Side-chain replacements in a minibinder directed at the yeast phosphatase PSR1

The target was the FCP1 homology domain of the Saccharomyces cerevisiae phosphatase PSR1: STKGKKCLILDLDETLVHSSFKYLRSADFVLSVEIDDQVHNVYVIKRPGVEEFLERVGKLFEVVVFTASVSRYGDPLLDILDTDKVIHHRLFREACYNYEGNYIKNLSQIGRPLSDIIILDNSPASYIFHPQHAIPISSWFSDTHDNELLDIIPLLEDL

The starting design was a 64-residue minibinder: MSAARRVRREALRIAWRLRRGGDFERADRFHERSRRLSPDDPEAIARLEREVREAAEELRRAQQ

The two are predicted to dock like this:
Amino acid sequence: STKGKKCLILDLDETLVHSSFKYLRSADFVLSVEIDDQVHNVYVIKRPGVEEFLERVGKLFEVVVFTASVSRYGDPLLDILDTDKVIHHRLFREACYNYEGNYIKNLSQIGRPLSDIIILDNSPASYIFHPQHAIPISSWFSDTHDNELLDIIPLLEDL
Amino acid sequence: MSAARRVRREALRIAWRLRRGGDFERADRFHERSRRLSPDDPEAIARLEREVREAAEELRRAQQ
């Protein structure tokens, strides 16, 4: 149950994972995604600690993934990544406010008091409407020594 | 856990509190410093730890 829990909004790309249409030997898994009637391989690598991160925050928060990507990419990715099924809701590109090609995540539309919402996102443009509710994180691409997700957990446990 | 990791985590807590209070400039500075903190730089670790303590005390007094 999520009753009485705060809501944690998680970005996907460059926050939890990094994906490429170019072959990656180090890919943790590969997605087949149909774009314009053509199937493309998308090579996905997981940010260090992402599985532990999801497991631990899933016990503390109502977890929502909110991404500027499309569902035909995000759904199969999350079906693999979220092994413990801790993500309560998934929001994709159509849920974003598009301003001149910038996809802004309007937390007022989530249906929870804004005071109960925290967003973790690598792009400051995403939370420009709600900067007091953000935990910034650097964009991740491949650094296997990255500890940012794990270092944020103690902060989240205090909230 | 290493001193760098402990101080980094403390800096993240202070950054969050500053951000909640609307002090985004200081919040971003603490966050960036936490991210760049090297375990091989004990002077930087000690300096950040001191500044975190000073900010924590400042925030504690503001709550009274």

The site on the target comprised a nonpolar patch (I118, I135, L155 and L159), a stretch with accessible backbone groups (P131 to P136) and several acidic residues (E148, D151 and D158). In helix 1 of the starting binder, W16 lay on the patch, R19 and R20 formed hydrogen bonds to the target backbone, and R8, R9 and R13 paired with the aspartates. Helix 2 of the binder contributed F24, H31 and R35.

Nothing was measured; all structures and effects on binding were computed predictions. Each design was made from, and compared with, the best one so far, termed the working design. Below, residues belong to the binder unless assigned to the target.

1. The R9W variant was predicted to bind less avidly than the starting design. On helix 1, R9 had formed a salt bridge with target D151 and rested against target P154. Tryptophan kept only the proline contact, and both R8 and L12 lost their contacts with target D151, suggesting that the bulky ring disturbed its neighbours. The replacement was discarded.

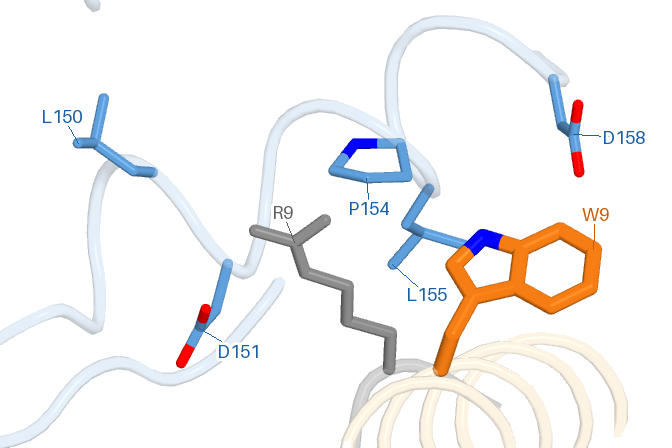
R9W near target D151 and P154, with the old side chain in gray, the new one in orange and target residues in blue. Only one of the repeated predictions is pictured each time, with dashes for its possible hydrogen bonds; the text counts only contacts that most of the models share.

2. Carrying R20Q and H31N, the binder was expected to bind slightly better than the working design. On helix 1, Q20 preserved a hydrogen bond to the backbone of target Q132, but the bond to target H133 and that from its own backbone to target Q132 were lost. On helix 2, N31 stayed against target P136 without the histidine's hydrogen bond, while elsewhere L12 reached target I152. These contacts did not clearly explain the small gain, and neither replacement could be credited alone. Both entered the working design.

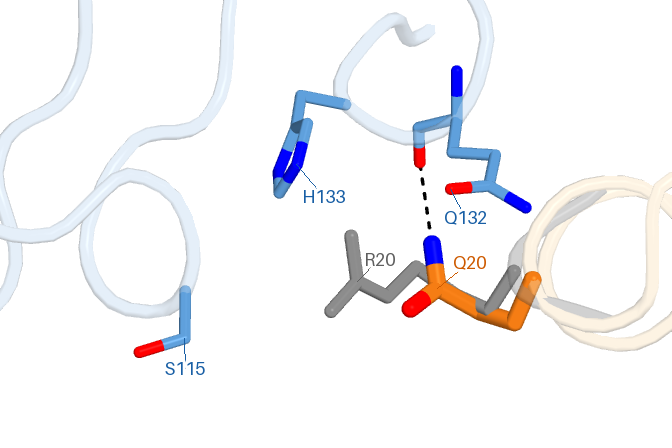
R20Q with target S115, Q132 and H133.

3. Introduced into the binder, E10A left the computed affinity about the same. Neither glutamate nor alanine at this helix 1 position made a lasting contact with the target, which probably explained the tolerance. New packing of R13 against target D158 and of R19 against target A134 brought no evident benefit, and E10 was retained.

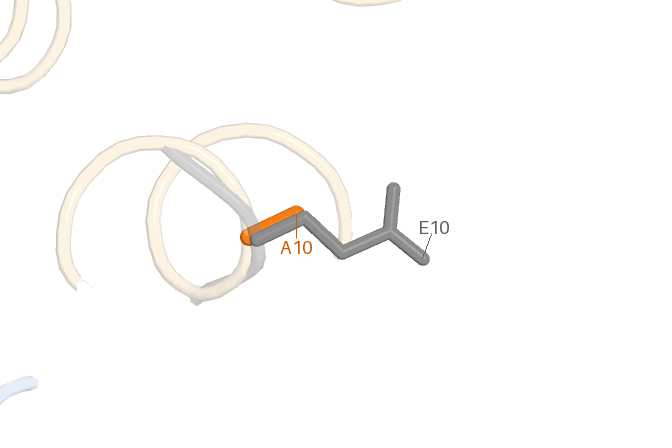
E10A, with no target residue near enough to be drawn.

4. As modelled, N31Q was a loss for binding. The longer amide remained against target P136 and added a hydrogen bond to its backbone. However, R19 lost its bond to the backbone of target P131, and R35 lost its packing and salt bridge with target E148. The local gain appeared to be outweighed by these losses, and N31 was kept.

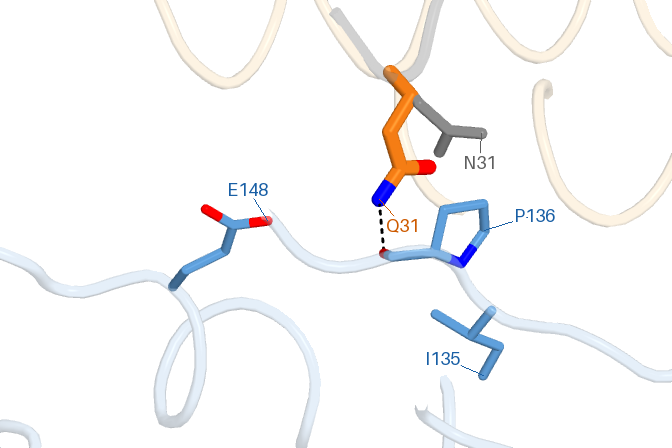
N31Q with target I135, P136 and E148.

5. The G22K variant was predicted to bind more avidly than the working design. Glycine, in the loop after helix 1, had only grazed target Q132, whereas lysine packed against it. The methylene groups of lysine plausibly supplied contact surface that glycine lacked. Although the salt bridge between R35 and target E148 was lost, this became the working design.

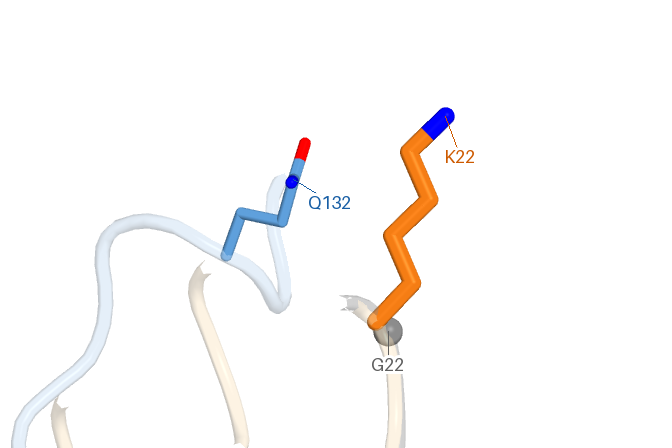
G22K beside target Q132.

6. With W16F and D28Y, the binder was expected to bind worse than the working design. F16 stayed on target I135, L155 and L159 and exchanged target H133 for A134. On helix 2, D28 had made glancing contact with target P136, and Y28 found no stable partner. R13 and R35 gained contacts, but L12 left target I152, N31 left target P136, and Q20 lost its bond to the backbone of target Q132. This design alone could not apportion the loss between the replacements, and neither was kept.

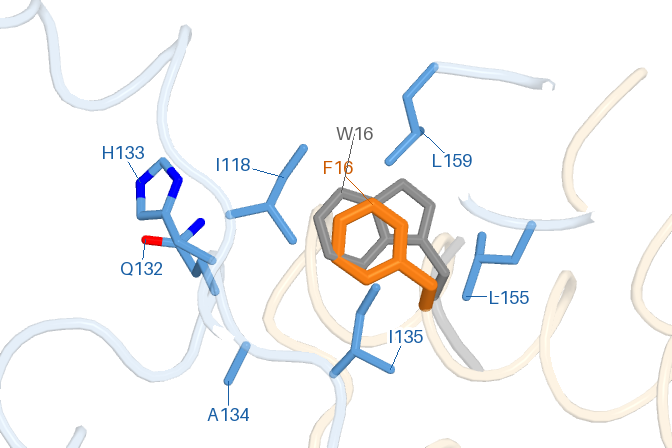
W16F among target H133, A134, I135, L155 and L159.

7. Introducing R9V improved the computed affinity. Valine gave up the salt bridge to target D151 but still packed against that residue and target P154. R5 traded contact with target N147 for a hydrogen bond to the backbone of target L150, and R35 recovered its salt bridge with target E148. Taken with R9W, this suggested that position 9 needed no charge and accommodated a compact nonpolar group better than a large ring. R9V was carried forward.

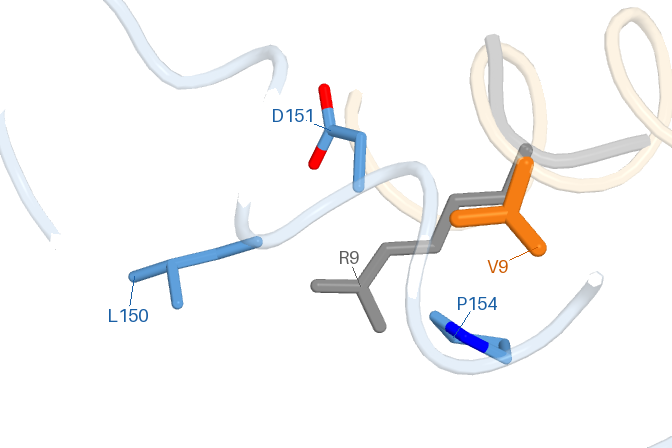
R9V with target L150, D151 and P154.

8. In the prediction, L12M was neutral for binding. Methionine lay against target D151 and I152, as leucine had at this helix 1 position, although V9 lost contact with target D151. Either medium-sized nonpolar side chain seemed able to cover this surface. The working design kept L12.

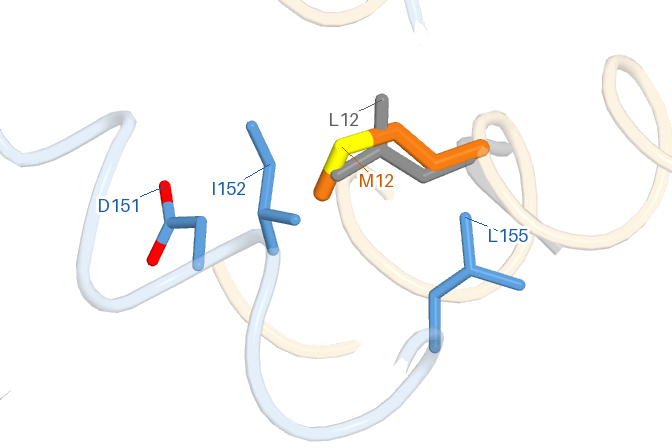
L12M with target D151, I152 and L155.

9. The R19I variant was predicted to bind about as well as the working design. Arginine had formed hydrogen bonds to the backbone of target P131 and A134. Isoleucine lost these but remained on target P136 and engaged target Q132, both by packing and through a hydrogen bond from its own backbone. R8 and W16 gained packing, while N31 left target P136. The gains may have offset the losses, and R19 was retained.

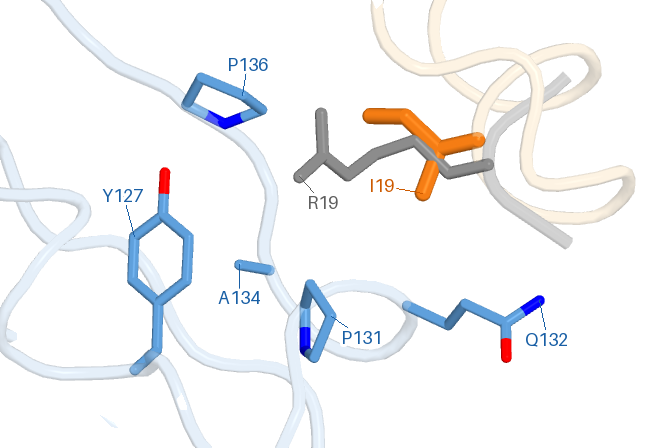
R19I with target P131, Q132, A134 and P136.

10. Carrying R19Y and D28I, the binder was expected to bind far worse than the working design. R19 had bonded to the target backbone, and both original residues had lain by target P136. The variant could not be placed reliably on the target, so no new contacts were available to explain the result. Crowding near the proline was one possibility, but neither replacement was examined alone. Both were discarded.

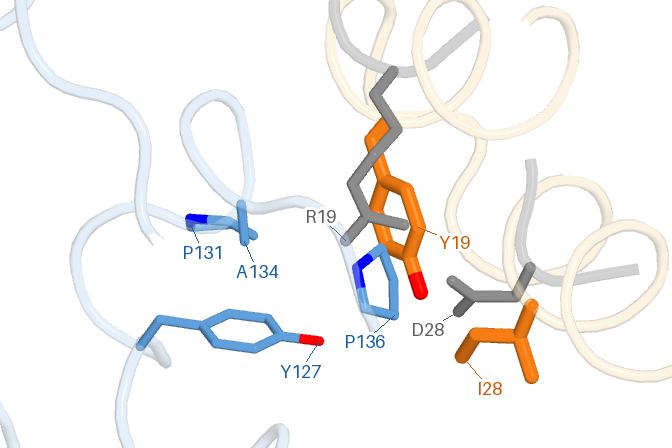
R19Y and D28I with target Y127, P131, A134 and P136.

11. Introduced by itself, W16F roughly conserved the computed affinity. Phenylalanine lost target H133 but still covered target I135, L155 and L159, so the smaller ring apparently sufficed. R13 and R19 gained packing, while R19 and Q20 lost hydrogen bonds to the backbone of target A134 and Q132, respectively. This pointed to D28Y, or the pairing, as the liability in design 6, although that design had lacked V9. W16 remained in place.

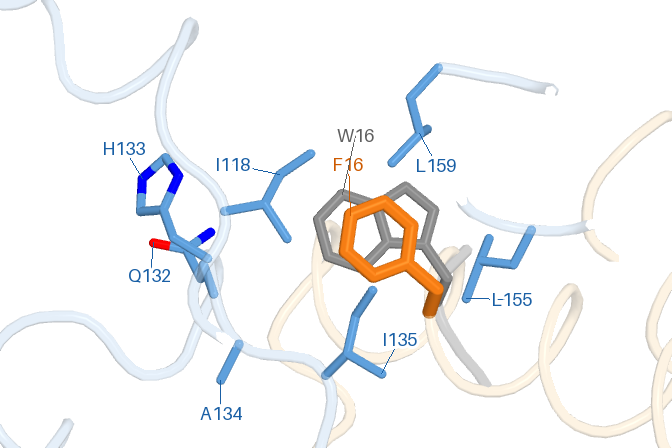
W16F with target H133, I135, L155 and L159.

12. As modelled, R13M was a large loss for binding. From helix 1, R13 had formed a salt bridge with target D158, which uncharged methionine could not reproduce. No dependable binding geometry emerged for the variant, suggesting that this charge pair helped to position the helix. R13 was kept.

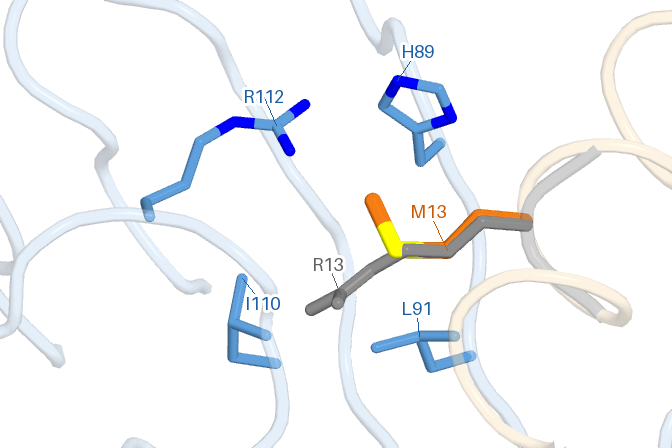
R13M, with the old binder laid onto the new pose and target H89, L91, I110 and R112 drawn.

13. The K22H variant was predicted to bind about as avidly as the working design. Histidine preserved the loop's packing against target Q132 and added a hydrogen bond to it, while R35 lost packing against target E148. Contact with the glutamine thus seemed more relevant than a full positive charge. The working design was unchanged.

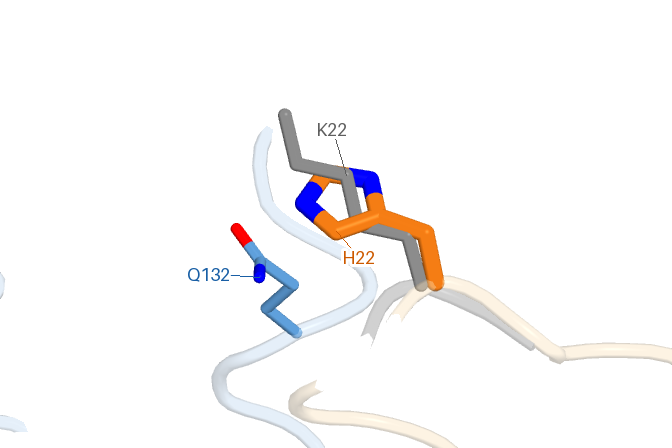
K22H beside target Q132.

14. With W16Y and F24M, the binder was expected to bind worse than the working design. Y16 kept target I135, L155 and L159 but not H133, and M24 on helix 2 lay against target P131 and Q132, as phenylalanine had. R19 gained packing but lost its hydrogen bonds to the target backbone, and the Q20 backbone lost its bond to target Q132. A hydroxyl on the nonpolar patch or the missing ring at position 24 could have been responsible, but the two were not separated. Neither was adopted.

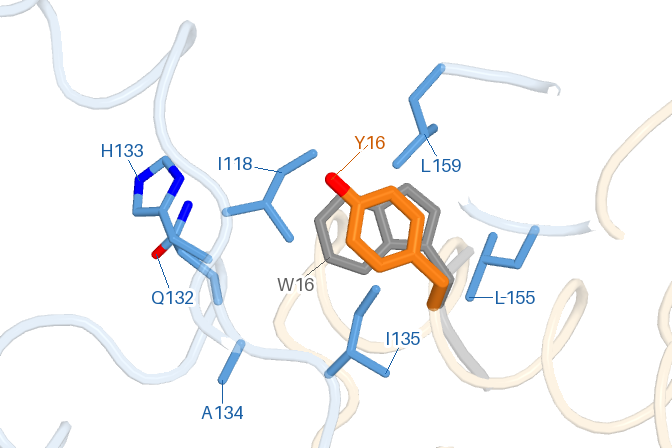
W16Y with target H133, I135, L155 and L159.

The best design overall carried R9V, R20Q, G22K and H31N. Its interface was modelled with confidence, and it was predicted to bind far better than the starting design.

Final sequence: MSAARRVRVEALRIAWRLRQGKDFERADRFNERSRRLSPDDPEAIARLEREVREAAEELRRAQQ

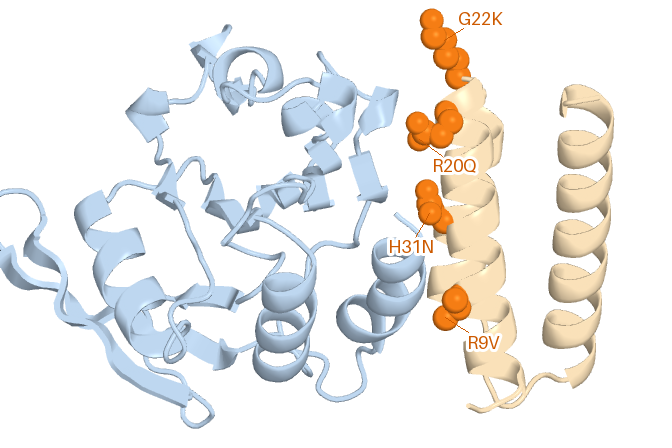
The final complex, with the target in pale blue, the binder in pale orange and the side chains from R9V, R20Q, G22K and H31N as orange spheres.

Overall, the predictions favored a binder whose first helix set a nonpolar aromatic ring, tryptophan or phenylalanine, at position 16 over target I135, L155 and L159, with R13 facing target D158. Nearby they favored compact valine at position 9 and accepted leucine or methionine at 12. R5 and R8 paired with target D151, and R35 with target E148, although these arginines were never varied. Along target P131 to P136, the predictions accepted arginine or isoleucine at 19 and favored lysine or histidine over glycine at 22, with a slight preference for Q20 and N31 together. They disfavored methionine at 13, tryptophan at 9 and glutamine at 31, as well as the pairs W16F with D28Y, R19Y with D28I, and W16Y with F24M. An added hydrogen bond, as at positions 22 and 31, was not enough to improve predicted binding.